# Mutational Rounds on a Computed Minibinder for Acyl Carrier Protein

The target is acyl carrier protein from Saccharomycetales.

Target sequence: MLRLSCSRLLKGSRASAFPLRVPSLVAQAQWRQYSAAPALTKDIIQERIVELFESYDKTAGKEILPSSSFTRDLGLDSLDTVEVVMEIENEFSIIIPDHEADEIKTVQQAIDFIASQDDAC

Starting design, the first template: SRLFYRALYRLQRHLARLILRRKRKGRPPLSDRAFRLYVRVLELDYPGLSEGERARIFAEAYEFMMAVNYGWSEARVAAHLRALEALAQ

Modelled complex:
């Protein structure tokens, strides 16, 4: 349940300000060494997307593979597809412009798009 | 018309399920951007709707969304959808 691995930059004080001023630490390991935070690799993106589809009521119980098509394999209609794309936006803290969202039709395409986004987390 | 009630029912059923799920998870209400995207996609699926019918769908679905978010019990939402489904037949 953590969404915080992705914040802006903590560099609100920019750079050296070291939010070290983040006392609570939280410091949870991720906080103390943000330069060591895990990279958002395609494997991690896939795992998070699969988990998202497994928790989604209309695709729960279905096999979720990178090749899965939202409409053909997962049975999603047009409104469901909007919902799923918005859940991906929420999960990775990004905005997907409509024209790019229209091109995301399989799980692999979602993975690849998210991997291409510098600000995804 | 039948087309109008079919489109409205499909949209409101989707929104109700979505909003009630979001409320149970403690998430904020749908943004205006999200609402407009759902309406736009619905209208693309129903190109036979007139301009007036599309405006009515927008207004009635928006009021329905507010009712589900802030006023109606789940039982009242379900009763409303059953009545709308009957009109869509």
């Amino acid at each position: 349940m953590l969404r915080l691995s992705c914040s802006r930059l903590l560099k609100g004080s920019r750079a050296s300000a070291f939010p070290l001023r983040v006392p609570s630490l939280v410091a949870q390991a991720q906080w103390r060494q943000y330069s060591a935070a895990p990279a958002l690799t395609k494997d991690i993106i896939q795992e998070r997307i699969v988990e998202l589809f497994e928790s989604y009521d209309k695709t729960a119980g279905k096999e979720i593979l990178p090749s899965s098509s939202f409409t053909r394999d997962l049975g999603l209609d047009s409104l469901d597809t909007v919902e799923v794309v918005m859940e991906i936006e929420n999960e990775f803290s990004i905005i997907i412009p409509d024209h790019e969202a229209d091109e995301i039709k399989t799980v692999q395409q979602a993975i690849d798009f998210i991997a291409s986004q510098d600000d995804a987390c | 018309s039948r087309l109008f009630y079919r489109a409205l029912y499909r949209l409101q059923r989707h929104l109700a399920r979505l909003i009630l799920r979001r409320k149970r998870k403690g998430r904020p209400p749908l943004s205006d951007r999200a609402f407009r995207l759902y309406v736009r996609v619905l209208e693309l699926d129903y190109p036979g709707l007139s301009e007036g019918e599309r405006a009515r769908i927008f207004a009635e679905a928006y009021e329905f969304m507010m009712a589900v978010n802030y006023g109606w019990s789940e039982a009242r939402v379900a009763a409303h959808l059953r009545a709308l489904e009957a009109l869509a037949q």

The structures and the binding effects below all come from computation; they are reasonable estimates, and none has been measured.

## 1. Round 1: p.His14Arg + p.Tyr38Ile

The double mutant p.His14Arg + p.Tyr38Ile is expected to hurt binding severely. In the template, His14 on binder helix 1 packs against target Leu79 and Glu83 and hydrogen-bonds to Glu83. Tyr38 on helix 2 packs on target Leu79, Val82, Glu83 and Met86. With both replaced, the model no longer places the binder reliably, so no new contacts can be read. Isoleucine lacks tyrosine's ring and hydroxyl, which may matter, but the two changes are not separated. The template stays.

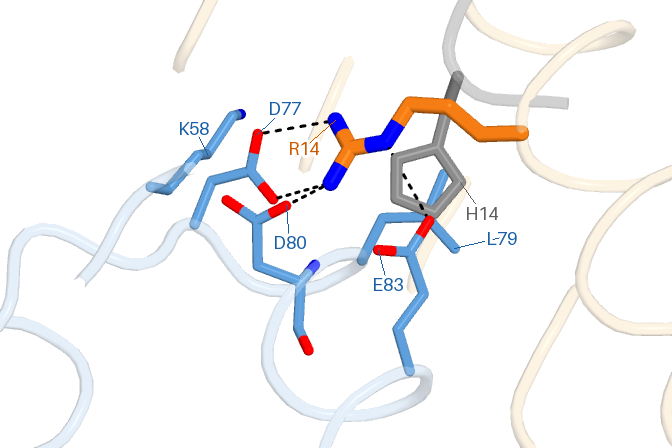
Close-up of p.His14Arg, with the old side chain in gray, the new one in orange and target residues Lys58, Asp77, Leu79, Asp80 and Glu83 in blue. These views use one predicted model apiece and draw its polar contacts as dashes; the text counts only contacts that most of the models share.

## 2. Round 2: p.Arg10Leu + p.Tyr38Trp

With p.Arg10Leu + p.Tyr38Trp, the design scores far below the template in predicted binding. Arg10, on helix 1, forms a salt bridge with target Asp77, hydrogen-bonds to Ser78 and packs on Leu79. Leucine cannot supply that charge, a plausible part of the loss. Tryptophan at 38 keeps an aromatic ring, but again the model gives no dependable placement, so its share is unknown. The template is unchanged.

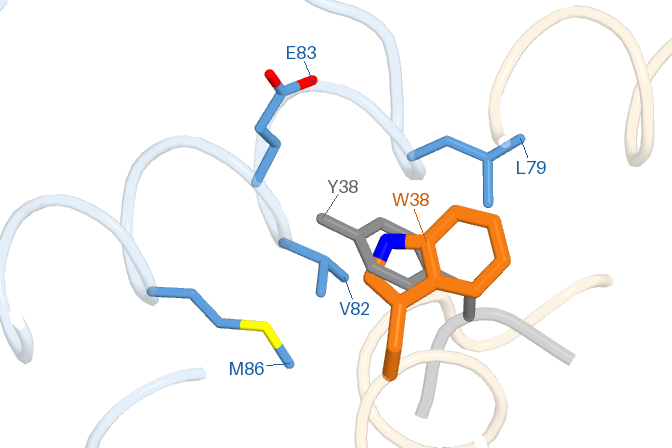
Close-up of p.Tyr38Trp, laid onto the earlier design's pose, with target residues Leu79, Val82, Glu83 and Met86.

## 3. Round 3: p.His14Tyr + p.Arg21Val

The pair p.His14Tyr + p.Arg21Val is predicted to be highly damaging. Tyr14 holds on well: it packs on target Leu79, Asp80 and Glu83, and hydrogen-bonds to Glu83 and to the backbone of Leu79. Arg21, further along helix 1, had a salt bridge with target Glu83 and a hydrogen bond to the backbone of Ser55; Val21 has no lasting contact. Binder Arg17 also loses its salt bridge with Asp57. Losing charge pairs with an acidic target probably contributes. The template is kept.

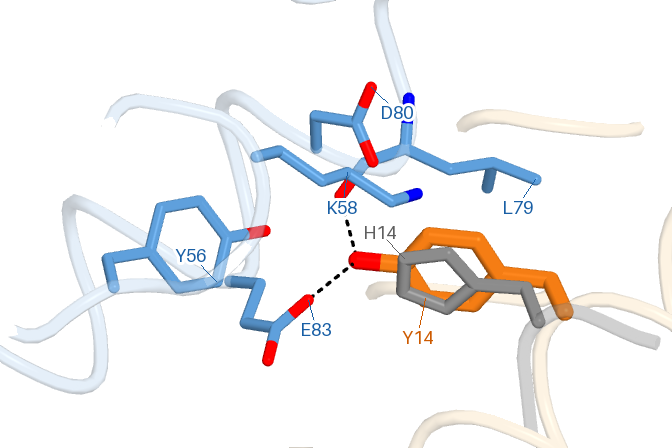
Close-up of p.His14Tyr, with target residues Tyr56, Lys58, Leu79, Asp80 and Glu83.

## 4. Round 4: p.Leu18Phe + p.Tyr62Arg

For p.Leu18Phe + p.Tyr62Arg, predicted binding is essentially unchanged. Leu18 on helix 1 packs on target Glu83, and Phe18 reaches Met86 as well, a natural partner for a larger nonpolar side chain. Position 62, on helix 3, has no steady target contact before or after. Elsewhere, contacts trade places: binder Arg21 gains a salt bridge with Glu87, while Arg17 loses the one with Asp57. Such offsetting changes may explain the level result. Neither mutation is carried forward.

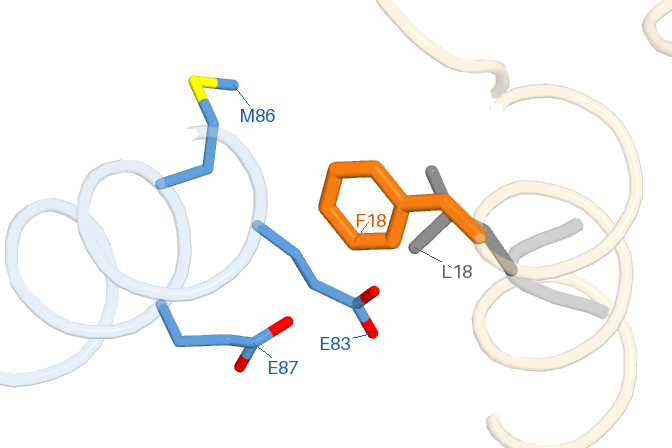
Close-up of p.Leu18Phe, with target residues Glu83, Met86 and Glu87.

## 5. Round 5: p.His14Ile + p.Arg21Trp

The combination p.His14Ile + p.Arg21Trp is expected to hurt badly. It replaces two polar side chains on helix 1 with nonpolar or largely nonpolar ones. His14's hydrogen bond to target Glu83 and Arg21's salt bridge with the same residue both depend on polar groups that the replacements lack or cannot match. That is a likely reason for the drop, although the complex is not modelled with enough confidence to show it. The template stands.

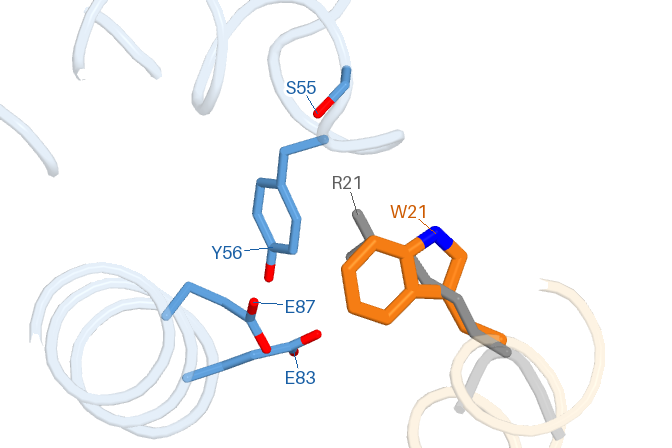
Close-up of p.Arg21Trp, laid onto the earlier design's pose, with target residues Ser55, Tyr56, Glu83 and Glu87.

## 6. Round 6: p.His14Gln + p.Arg17His

Introducing p.His14Gln + p.Arg17His leaves the design far below the template in predicted binding. The contacts do not show why. Gln14 hydrogen-bonds to target Lys58, Asp80 and Glu83 and to the backbone of Leu79, on which it also packs. Arg17 had salt bridges with Asp57 and Glu83 but sat near the like-charged Lys58; His17 packs on Tyr56, Asp57 and Lys58 and hydrogen-bonds to Asp57 and Glu83. A rich contact list is evidently no guarantee of a good score. Both mutations are dropped.

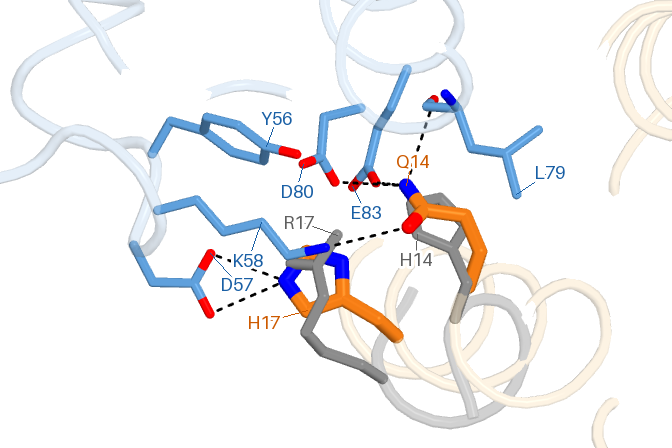
Close-up of p.Arg17His and p.His14Gln, with target residues Tyr56, Asp57, Lys58, Leu79, Asp80 and Glu83.

## 7. Round 7: p.His14Leu + p.Arg21Tyr

Together, p.His14Leu + p.Arg21Tyr are predicted to be strongly damaging. Leu14 cannot replace histidine's hydrogen bond to target Glu83, and Tyr21 has no positive charge to pair with that glutamate. These polar losses are a reasonable suspect, but the binder's placement is too uncertain to confirm them or to divide the blame. The template remains as it was.

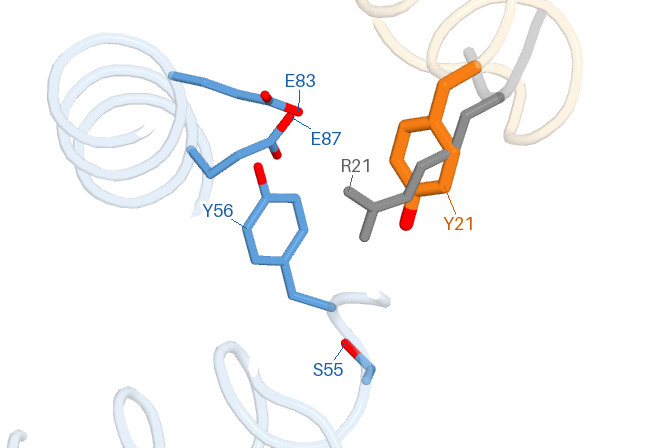
Close-up of p.Arg21Tyr, with target residues Ser55, Tyr56, Glu83 and Glu87.

## 8. Round 8: p.Arg17Glu + p.Val77Thr

With p.Arg17Glu + p.Val77Thr, predicted binding is improved. Arg17 paired with target Asp57 and Glu83 while lying close to Lys58, which carries the same charge. Glu17 gives up those two salt bridges and forms one with Lys58 instead. Swapping a repulsion for an attraction may account for the gain. Position 77, on helix 4, has no steady target contact with either residue. Binder Lys25 also gains a salt bridge with Glu87. Both mutations enter the template.

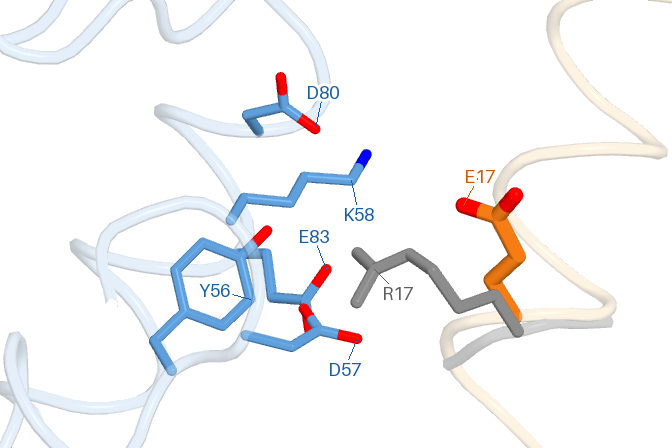
Close-up of p.Arg17Glu, with target residues Tyr56, Asp57, Lys58, Asp80 and Glu83.

## 9. Round 9: p.Lys25Glu + p.Leu42Phe

The mutations p.Lys25Glu + p.Leu42Phe are expected to hurt substantially. Lys25, on helix 1, has a salt bridge with target Glu87; Glu25 has no steady contact, and its negative charge suits an acidic neighbor poorly. On helix 2, Leu42 packs on target Leu79, whereas Phe42 only grazes it. Either loss could contribute, and the round does not separate them. The template keeps Lys25 and Leu42.

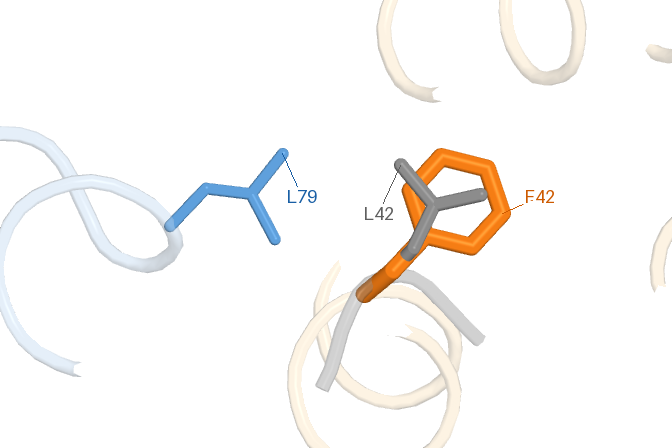
Close-up of p.Leu42Phe, with target residue Leu79.

## 10. Round 10: p.Leu37Arg + p.Glu43Gln

Adding p.Leu37Arg + p.Glu43Gln is predicted to be advantageous. Leu37, on helix 2, packs on target Val82. Arg37 keeps that packing and adds salt bridges with Glu89 and Asp98 and a hydrogen bond to the backbone of Ile96. A positive charge between two acidic residues is a likely source of the gain. Position 43 has no steady target contact before or after. Some contacts weaken elsewhere, including the salt bridge between Glu17 and Lys58. Both mutations join the template.

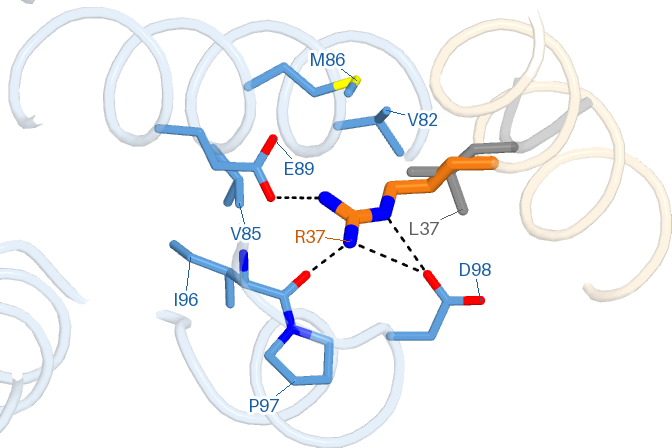
Close-up of p.Leu37Arg, with target residues Val82, Val85, Met86, Glu89, Ile96, Pro97 and Asp98.

## 11. Round 11: p.Arg10Ala + p.Ala34Leu

The pair p.Arg10Ala + p.Ala34Leu is predicted to be tolerated, with no real change in score. Ala10 gives up the salt bridge with target Asp77 and the hydrogen bond to Ser78, leaving only a faint touch on Leu79. On helix 2, Leu34 packs on Met86 just as Ala34 does. The larger nonpolar side chain may offset some of the loss at position 10, but this is not isolated. The template is retained.

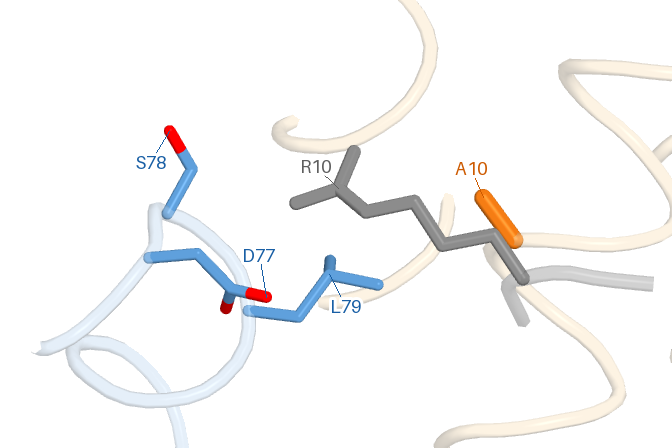
Close-up of p.Arg10Ala, with target residues Asp77, Ser78 and Leu79.

## 12. Round 12: p.Arg24Tyr + p.Tyr38Leu

Making p.Arg24Tyr + p.Tyr38Leu is expected to be severely damaging. Arg24, on helix 1, makes only slight contact with target Asp57. Tyr38 does more, packing on Leu79, Val82 and Glu83. Leucine is nonpolar but has no aromatic ring, which may be what is missed, yet no trustworthy placement is modelled to test this. The template does not change.

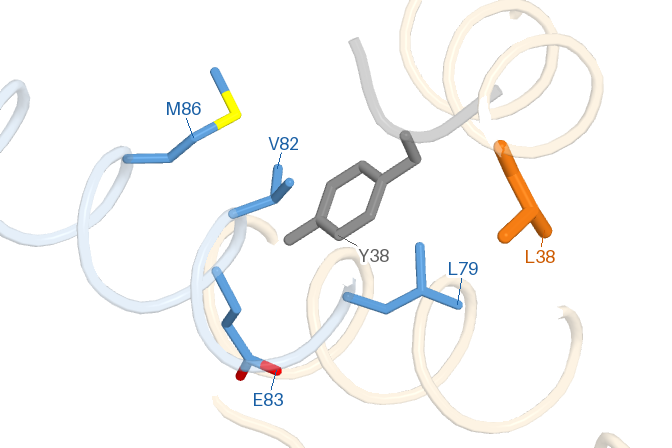
Close-up of p.Tyr38Leu, laid onto the earlier design's pose, with target residues Leu79, Val82, Glu83 and Met86.

## 13. Round 13: p.Arg27Ala + p.Asp45Glu

Under p.Arg27Ala + p.Asp45Glu, the design scores level with the template in predicted binding. Arg27, in a loop, loses its salt bridge with target Glu87 when it becomes alanine. On helix 2, Glu45 keeps Asp45's hydrogen bond to Ser78, as its matching acidic group would allow. The Arg27 salt bridge therefore appears dispensable in this pairing. Neither mutation is adopted.

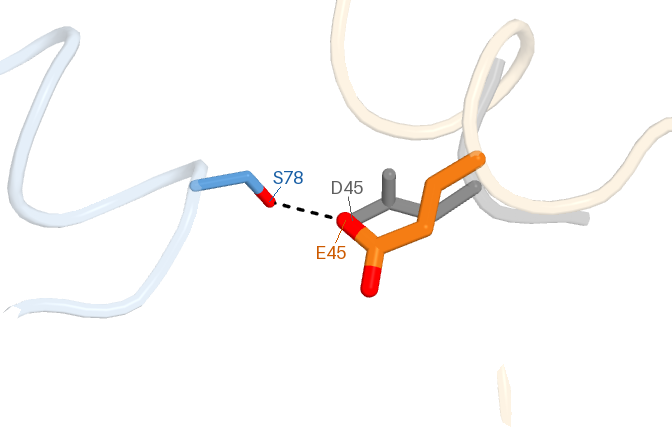
Close-up of p.Asp45Glu, with target residue Ser78.

## 14. Round 14: p.His14Tyr + p.Ala34Leu

The double mutant p.His14Tyr + p.Ala34Leu leaves predicted binding about where it was. Tyr14 keeps the packing on target Leu79 and Asp80 and the hydrogen bond to Glu83, and adds hydrogen bonds to Asp80 and to the backbone of Leu79. Leu34 still packs on Met86, while binder Leu42 loses its packing on Leu79. Tyrosine can both pack and hydrogen-bond, which probably helps it stand in for histidine. The template is kept.

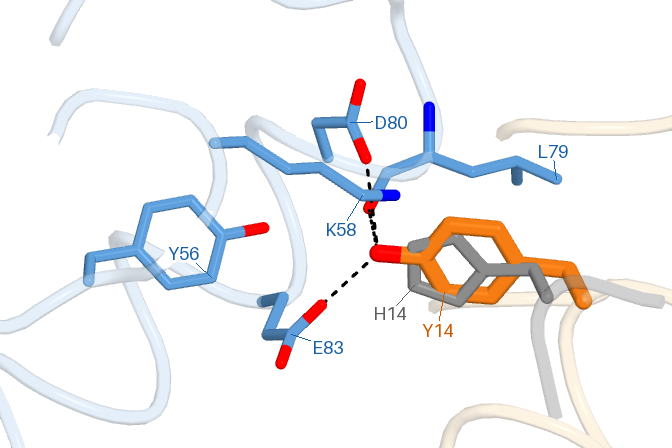
Close-up of p.His14Tyr, with target residues Tyr56, Lys58, Leu79, Asp80 and Glu83.

## 15. Round 15: p.Glu17Lys + p.Arg21Gln

Changing p.Glu17Lys + p.Arg21Gln has no clear predicted effect. Glu17 makes only slight contact with target Lys58 in this template. Lys17 forms a salt bridge with Asp57 but sits near Lys58, so attraction and repulsion may roughly cancel. Gln21 loses Arg21's salt bridge with Glu83 and only brushes Asp57 and Glu83. The template still holds Glu17 and Arg21.

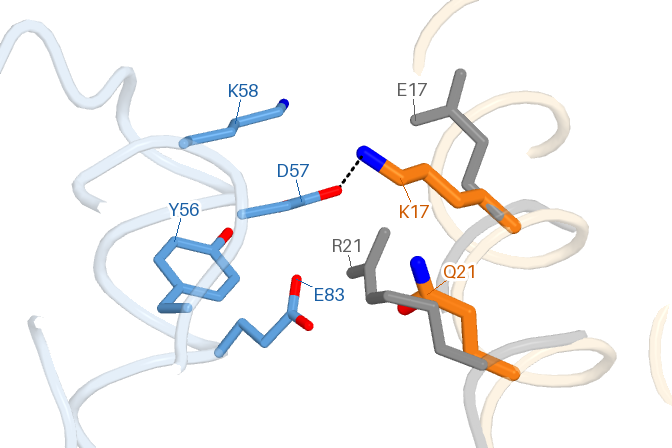
Close-up of p.Arg21Gln and p.Glu17Lys, with target residues Tyr56, Asp57, Lys58 and Glu83.

## 16. Round 16: p.Tyr38His + p.Thr77Val

The mutations p.Tyr38His + p.Thr77Val are predicted to be tolerated, scoring about the same as the template. His38 still packs on target Leu79 and Val82 but loses Glu83. It remains aromatic and polar, which may explain why it is accepted. Position 77 again has no steady target contact. Neither mutation is carried forward.

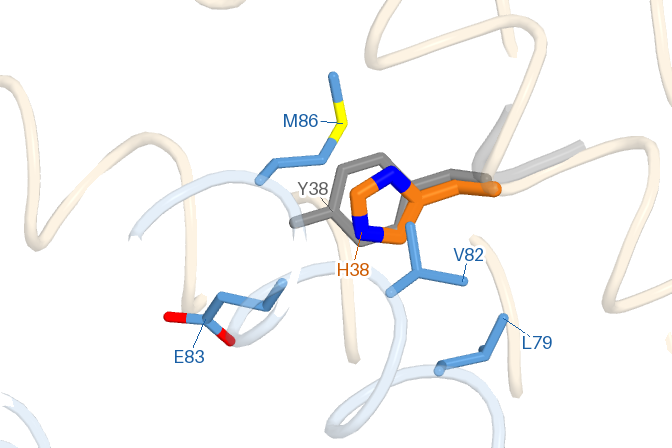
Close-up of p.Tyr38His, with target residues Leu79, Val82, Glu83 and Met86.

## Final design

The best-scoring design is the template from round 10. It carries p.Arg17Glu, p.Val77Thr, p.Leu37Arg and p.Glu43Gln, and its predicted binding is better than that of the starting design.

Final design: SRLFYRALYRLQRHLAELILRRKRKGRPPLSDRAFRRYVRVLQLDYPGLSEGERARIFAEAYEFMMAVNYGWSEARTAAHLRALEALAQ

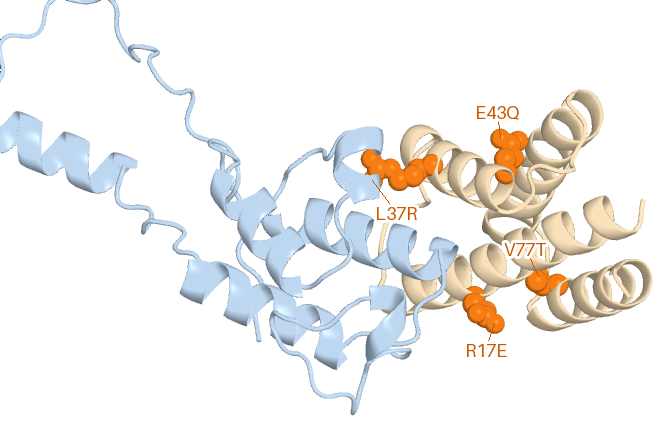
The whole final complex, with the target in pale blue, the binder in pale orange and the side chains that differ from the start as orange spheres.

## What this target wants from a binder

The predictions favor a binder that combines nonpolar packing with well-placed positive charge. Target Leu79, Val82 and Met86 form the nonpolar part of the site, met mainly by binder positions 34, 38, 41 and 42. Position 38 favors tyrosine, with histidine tolerated; isoleucine, leucine and tryptophan appear only in strongly damaging pairs. Position 34 accepts alanine or leucine. Leucine is the safer choice at 42, since phenylalanine loses contact there, though it was tested only alongside p.Lys25Glu.

Around this patch the target is largely acidic. Arginine at 37 is the clearest opportunity, reaching Glu89 and Asp98. Arg33 and Arg40 pair with acidic residues in the final model too, but were never varied. Not every charge pair is needed: alanine at 10 or 27 is tolerated in its pairing.

Position 17 lies between Asp57 and Lys58. Glutamate is favored and lysine tolerated, while histidine appears only in a damaging pair. Position 14 suits a side chain that packs and hydrogen-bonds: histidine is kept, and tyrosine is tolerated in one pairing but not in another. At 21, arginine is kept and glutamine tolerated, whereas valine, tryptophan and tyrosine all occur in damaging pairs. The predictions therefore advise against nonpolar replacements at 14 and 21, and against negative charge near Glu87, though mutations made together leave the individual blame unsettled.